# Designing a minibinder against YbaB

The target was the DNA-binding protein YbaB from Actinomycetes.

Target sequence: MTDPSGRRAELEARNAAMREQVDSLLSELRKKTAELHETAARAQAITASVTSPDGSVRASVDSTGALTALEFSPNAFQRGATPEKLARVTLETIQQAVAKSRTELNDVLRPAQQGASVDLSELLPGVPSLSDLIPKPPVVPQPPSAPPRRAPARDDDEEGGGSIMERSSW

Starting binder: SDDEDEEIIYFLFIFLLLPILALLHFIDGALADLAESNGSVEVLNFIVDAVDRPPSIIEEMAKKADDAFEKIADDDDD

Co-folded model of the target and the binder:
């Protein structure tokens, strides 16, 4: 005769362990979304300003590369200045400001991209592989089994049997 | 019976794992793809918007499952 209080305590312990796994993954998810928000805020705050080598033109752009300010110093109108030279210097200065904003954006994004690869087995220490989360629910009511209809060739998610004795496989 | 209810709660928690893992995988994949899109701020903002609400929804569902588990445990004592 099965001890009802012992079986109940075992079921409660299993549910508590699963709840802790869910909470741990939710905590990691909240961490990643907070990092995304922080990255987006830094990216949106990017402004870039470039001054031409002769100091005659200053161009400023926002995070999208849109021109937000264009300034000319008095030396842009000195003796020997021409409209054609000023136009060329202005265009070059704007182009450099856009390039600078793109470089700063890539610098903001580089840490986020380097952290993009996550090993889910390290986040789920109680779950040996993701295929264990693809259940064949009616086999054994306890843990799900992952019978391979589409197992990858090099992946042994089906740990040798899914039998009644393991309860997890069947 | 009460054992069947606890099995149902266990599967509810397992079912919650799928959207959490899907969101984690989505974030990683989207950030990896962002380099190929020339680092657009608009794409980054879209990714942020897409993941803004689902974690709190999942957290509410996990809280309800936990409350259901506690309620079942208490009912056996009465």
């Amino acid at each position: 005769m099965t001890d009802p209080s012992g079986r109940r305590a075992e079921l409660e312990a299993r549910n508590a362990a699963m709840r802790e796994q869910v909470d741990s993954l939710l905590s990691e998810l909240r961490k990643k979304t907070a990092e995304l928000h922080e990255t987006a805020a830094r990216a949106q705050a990017i402004t870039a300003s470039v001054t031409s080598p002769d100091g005659s033109v200053r161009a400023s752009v926002d995070s999208t590369g849109a021109l937000t300010a264009l300034e000319f110093s008095p030396n842009a109108f000195q003796r020997g200045a021409t409209p054609e030279k000023l136009a060329r210097v202005t265009l070059e200065t704007i182009q450099q400001a856009v390039a600078k904003s793109r470089t700063e954006l890539n610098d903001v994004l580089r840490p986020a991209q380097q952290g993009a690869s996550v090993d889910l087995s390290e986040l789920l220490p109680g779950v040996p592989s993701l295929s264990d989360l693809i259940p064949k629910p009616p086999v054994v009511p306890q843990p799900p089994s992952a019978p391979p209809r589409r197992a990858p060739a090099r992946d042994d998610d089906e740990e040798g049997g899914g039998s009644i004795m393991e309860r997890s496989s069947w | 019976s009460d054992d069947e209810d606890e099995e149902i709660i266990y599967f509810l928690f397992i079912f919650l794992l799928l959207p959490i893992l899907a969101l984690l995988h989505f974030i990683d994949g989207a950030l990896a793809d962002l380099a190929e899109s020339n680092g657009s701020v608009e794409v980054l903002n879209f990714i942020v918007d897409a993941v803004d609400r689902p974690p709190s929804i999942i957290e509410e569902m996990a809280k309800k499952a936990d409350d259901a588990f506690e309620k079942i445990a208490d009912d056996d004592d009465d």

All structures and binding outcomes here were computed, not measured.

## The middle of the target's long helix

In round 1, E7Y, L24M, L34D and N45D were predicted to reduce the starting binder's affinity. Met24 kept the leucine's contacts with target Glu28, Leu29 and Lys32, adding Leu25. Asp45 still hydrogen-bonded to target Gln44, and Tyr7 found no steady partner. Asp34 nearly lost target Leu109, so replacing a hydrophobic contact with a charge may have been the cost.

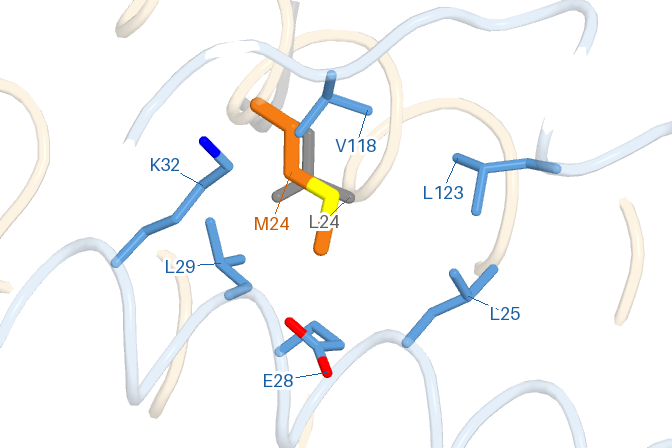
L24M beside target Leu25, Glu28, Leu29 and Lys32, with the old side chain gray, the new one orange and the target blue. In every panel, a dashed line is a polar contact in that particular model; some don't hold up in repeat predictions, and the text doesn't count them.

Round 2's I27V and E59Q were thought to leave the binder less able to bind. The shorter Val27 lost target Leu36, while neutral Gln59 reduced a salt bridge with target Arg30 to a hydrogen bond. Either could have mattered.

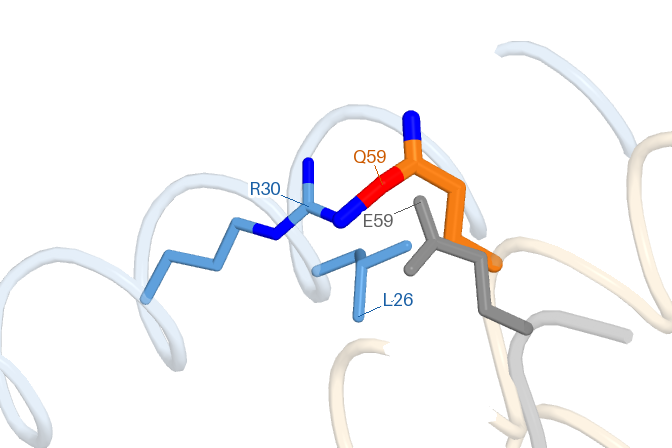
E59Q with target Leu26 and Arg30.

Given Y10W and E59K, the round 3 variant was expected to fall far short of the starting design. It could not be placed reliably on the target. Lys59 would bring a positive charge toward target Arg30, a plausible problem, though Trp10's part was unknown.

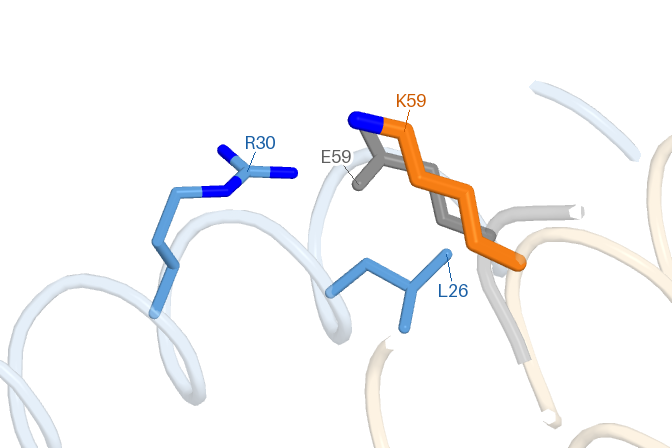
E59K with target Leu26 and Arg30.

In round 4, V48I and F69V moved modelled binding downward. Ile48, in the binder's second helix, met target Leu36 and His37 just as valine had. The smaller Val69 kept target Asn15 but lost Glu12, and binder Val41 slipped off target Ser63. The extra bulk at 48 reached nothing new.

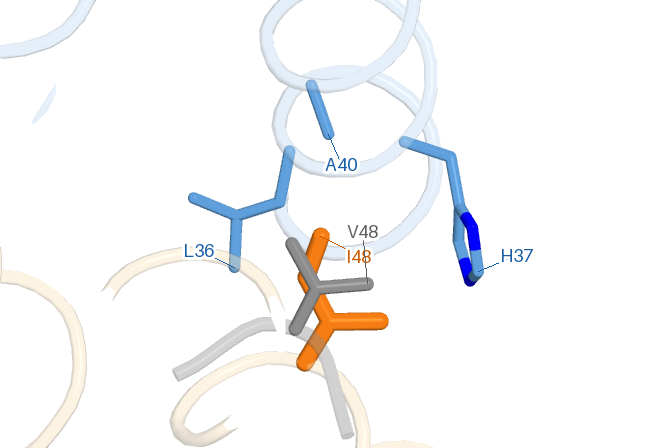
V48I with target Leu36, His37 and Ala40.

With E7D, L24V, E59R and D76N in round 5, the predicted interaction was greatly weakened. No dependable complex emerged. Arg59 again suggested repulsion from target Arg30, but Val24 also shortened a side chain that had reached target Leu29 and Lys32.

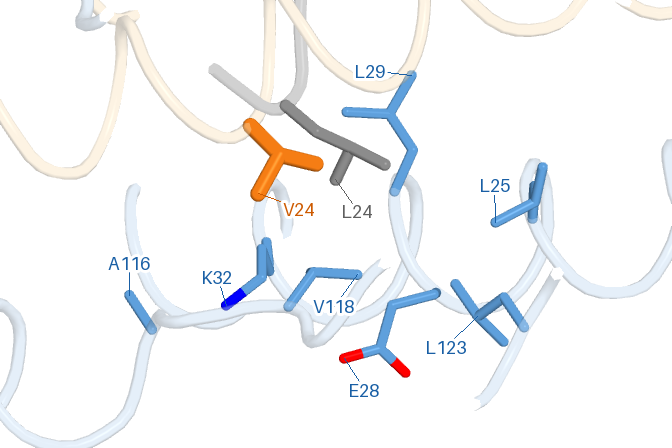
L24V with target residues including Glu28, Leu29 and Lys32.

## The two ends of the interface

Round 6 combined F13Y, A35L, V41I and F46R, which were predicted to enhance affinity over the starting design. Ala35 had only grazed target Gln113, whereas leucine lay against Asn106, Leu109, Arg110 and Gln113, apparently filling spare room along that helix. Ile41 exchanged target Leu105 for Gln44 and Thr64. Tyr13 kept the phenylalanine's partners, and Arg46 made no lasting contact. Leu35 was an attractive explanation but was not tested alone. All four were carried forward into the best design so far.

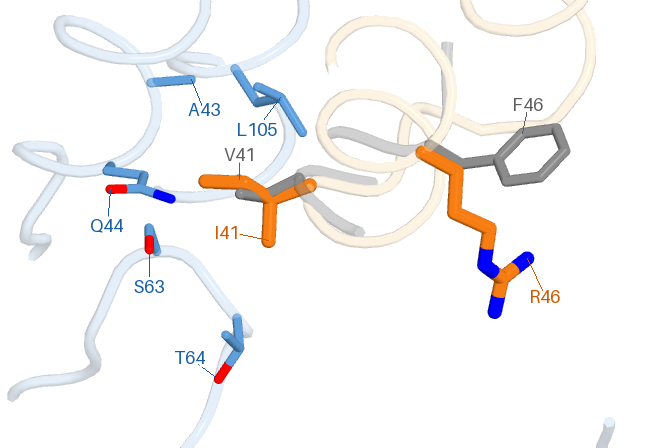
V41I and F46R, with target Ala43, Gln44, Ser63, Thr64 and Leu105.

Round 7's Y10F, Y13W, L17F and I58Y were thought to make a poorer binder than the best design so far. Trp13 added a hydrogen bond to target Asn15, Phe17 reached target Gln21, Leu25 and Leu124, and Tyr58 added target Leu29. However, Phe10 lost target Arg14, and binder Asp2 and Asp3 lost salt bridges to target Arg8 and Arg7. The larger rings may have unseated the binder's N-terminus.

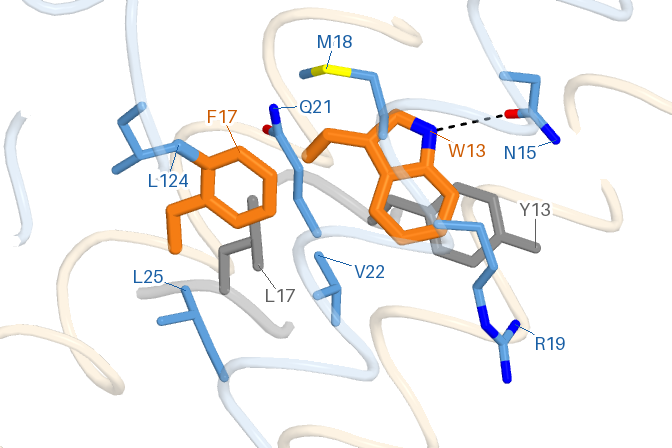
L17F and Y13W with target residues including Asn15, Met18, Val22 and Leu25.

Given Y10W, L21F, L35Y and L44M, round 8 was expected to bind far less well than the best design so far. Phe21 kept target Leu25 but lost Leu120 and Leu124. Tyr35 hydrogen-bonded to target Arg110 but gave up Asn106 and Leu109. Trp10 and Met44 retained their predecessors' partners, which pointed to lost hydrophobic packing at 21 and 35.

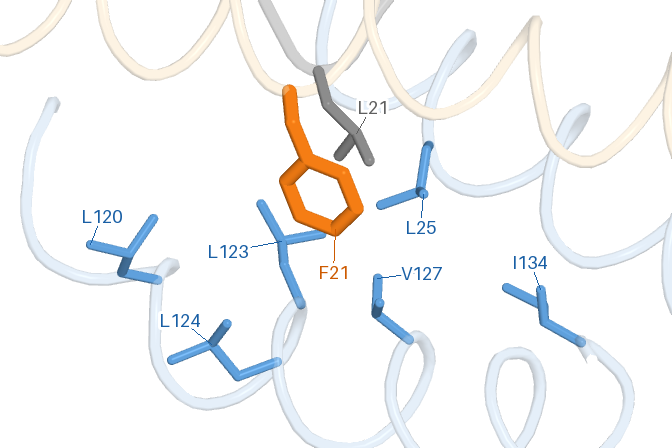
L21F with target residues including Leu25, Leu120 and Leu124.

In round 9, E6L, L16F, I20V and L21Y left modelled binding about level with the best design so far, and none was kept. Leu6 removed a like-charge clash with target Glu12 but also a side-chain hydrogen bond to Asn15. Phe16 lost target Val22, while Val20 held the isoleucine's contacts. Tyr21 retained target Leu120 and Leu124, trading Leu25 for Ser131 and Ile134. Gains and losses may have cancelled.

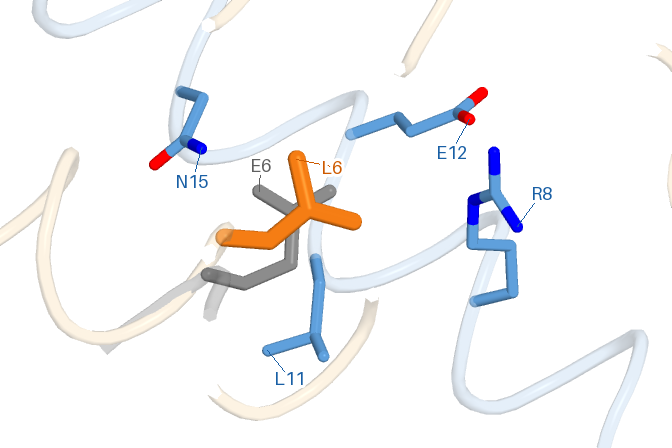
E6L with target Arg8, Leu11, Glu12 and Asn15.

## Around target Leu29, Lys32 and Gln113

With L23W and S40N in round 10, the computed interaction was much weaker. Trp23 still rested on target Leu29, and Asn40, in the binder's loop, only brushed target Leu105, as serine had. Binder Ile20 lost target Leu29 and Asp3 lost target Leu11, but other contacts formed, leaving the size of the drop unexplained.

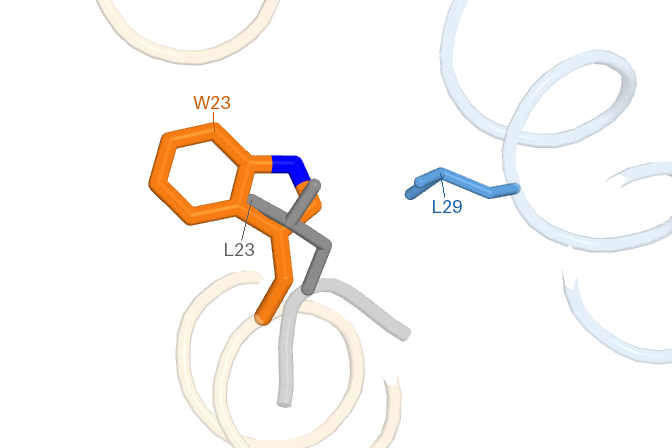
L23W with target Leu29.

Round 11's E7M, D28Y, L35N and S40F were predicted to reduce affinity sharply. No trustworthy binding mode was found. The mutations removed the acids paired with target Arg14 and Lys32 and made position 35 polar, so several causes were possible.

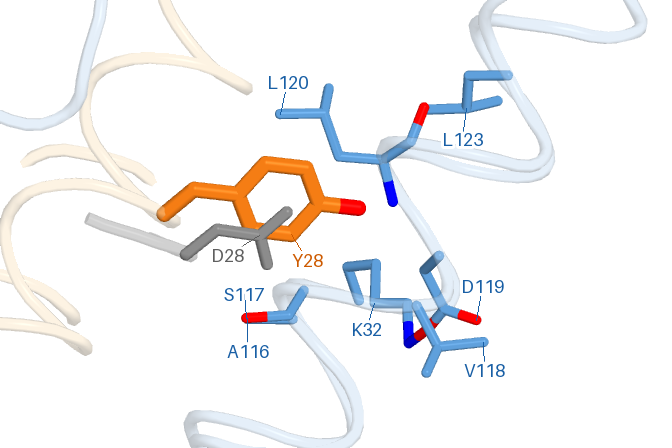
D28Y with target residues including Lys32, Ala116 and Ser117.

In round 12, F15A and D28P were thought to leave the binder better able to bind than the best design so far. Position 15 had no steady target contact before or after. Pro28 surrendered the salt bridge to target Lys32, but settled against Ala116 and Ser117 and made a backbone hydrogen bond to Gln113. Binder Ala32 also gained target Gln113, and binder Asn38 a backbone hydrogen bond to target Arg102. Proline often bends a helix and may have improved the fit, though Ala15 could have contributed indirectly. Both mutations were carried forward.

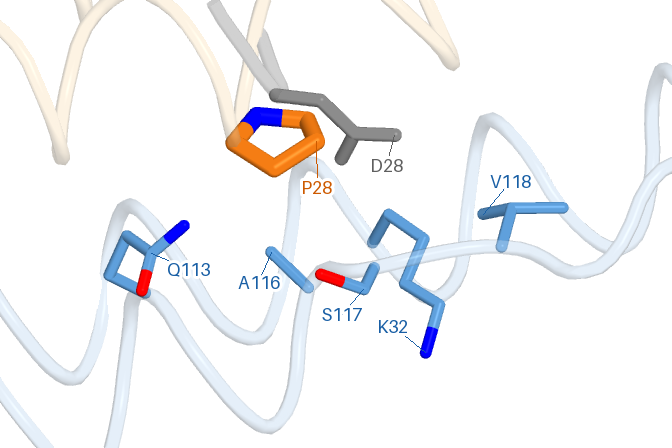
D28P with target Lys32, Gln113, Ala116, Ser117 and Val118.

Given L18D, I27L, P28I and I41V, round 13 was expected to fall well below the new best design. Ile28 kept target Ala116 but lost Ser117 and the bond to Gln113, while Val41 gave up target Gln44 and Thr64, regaining Leu105. Leu27 leaned on target Lys32, and Asp18 put a charge near hydrophobic target Ile134. Binder Pro55 and Ile58 also lost target Leu29 and Leu26, suggesting a wider shift.

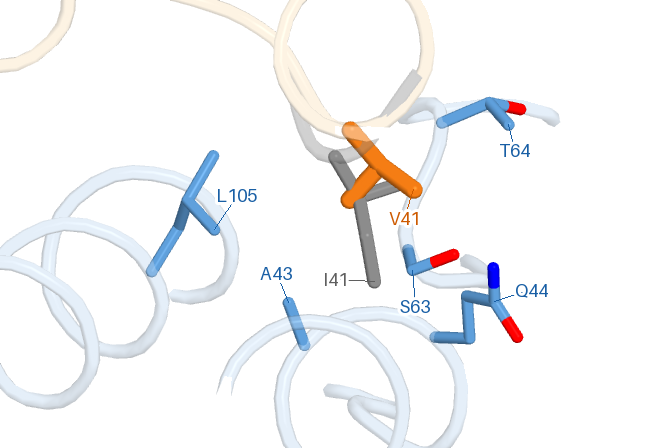
I41V with target Ala43, Gln44, Ser63, Thr64 and Leu105.

## The target's leucine-rich surfaces

In round 14, L21M, L31Q, L35K and I58M moved modelled binding down from the best design so far. Met21 lost target Leu120, Leu124 and Leu130, and Met58 loosened from target Leu26. Gln31 stayed against target Leu36 and hydrogen-bonded to the backbone of Ala112. Lys35 held only target Gln113, perhaps because its charge suited neither Leu109 nor Arg110. The new polar bond apparently could not offset the lost packing.

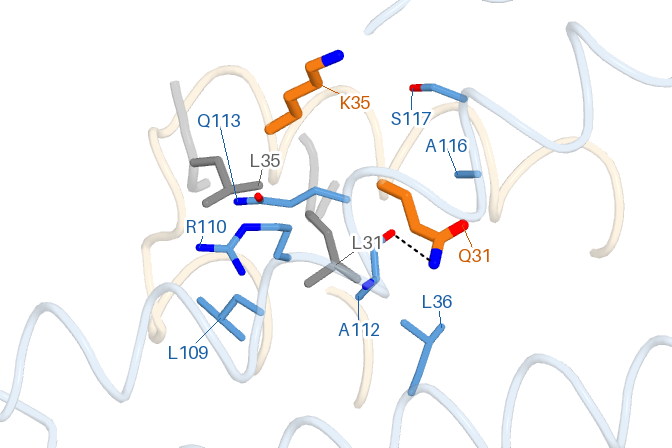
L31Q and L35K with target residues including Leu36, Leu109, Arg110, Ala112 and Gln113.

With L21M, L31D, V48A and A73V in round 15, the predicted interaction was severely weakened. The complex was too uncertain to interpret. Met21 had been compatible with a bound model in round 14, so suspicion fell more on Asp31, a charge facing target Leu36, and Ala48, which shrank another of that leucine's partners.

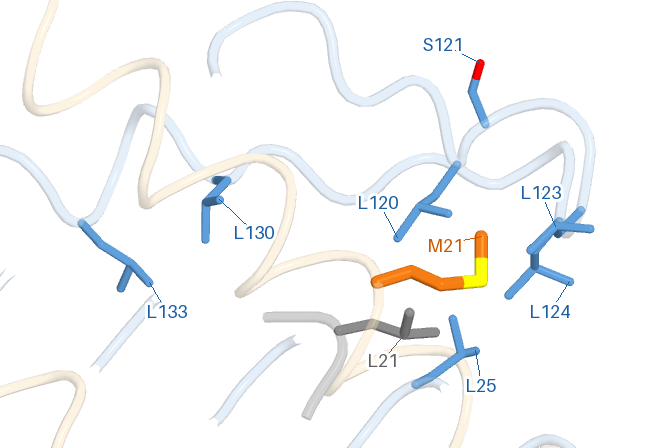
L21M with target residues including Leu25, Leu120, Leu124 and Leu130.

Round 16's I20Y and N45L were predicted to lower affinity greatly relative to the best design so far. No reliable complex was obtained. Tyrosine may have been too large for the isoleucine's place among target Leu25, Leu26 and Leu29, and Leu45's side chain could not hydrogen-bond to target Gln44.

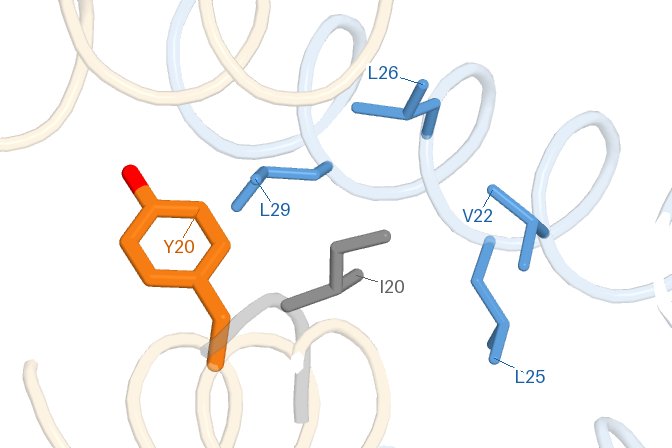
I20Y laid onto the earlier design's pose, with target Val22, Leu25, Leu26 and Leu29.

## What this target wants from a binder

The best design overall came from round 12 and carried F13Y, F15A, D28P, A35L, V41I and F46R. It was predicted to bind far better than the start, with a confidently modelled interface.

Final binder: SDDEDEEIIYFLYIALLLPILALLHFIPGALADLLESNGSIEVLNRIVDAVDRPPSIIEEMAKKADDAFEKIADDDDD

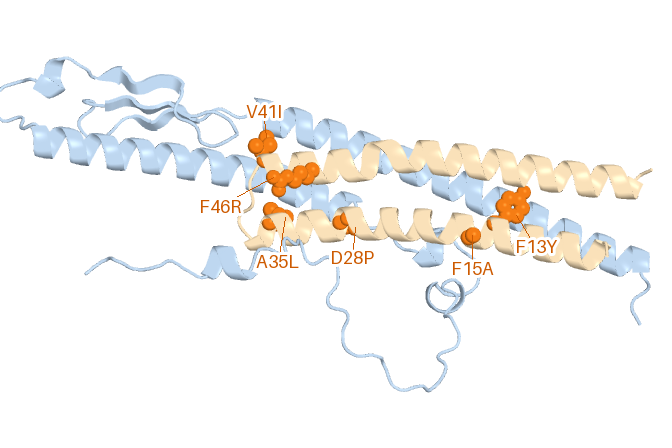
The final complex, with the target pale blue, the binder pale orange and side chains that differ from the start as orange spheres.

The predictions favored an aliphatic core of binder Ile20, Leu21, Leu23 and Leu24 against target Leu25, Leu26 and Leu29, with Leu21 also reaching the patch around target Leu120. Farther along, they favored Pro28 beside target Ala116, leucines at 31, 34 and 35 over target Leu36 and the Leu109 to Gln113 stretch, and Ile41 near target Thr64. Binder Tyr10 and Tyr13 covered target Met18. Polar residues completed the interface: binder Glu59 faced target Arg30, Asn45 met target Gln44, and the acidic N-terminus paired with target Arg7, Arg8 and Arg14.

The predictions argued against positive charge at 59, polar or charged residues at 31, 34 and 35, and large rings at 20 and 23. Added bulk generally did not help, although the variant with Tyr21 held level. Because mutations always came in groups, each single-position preference remained an inference.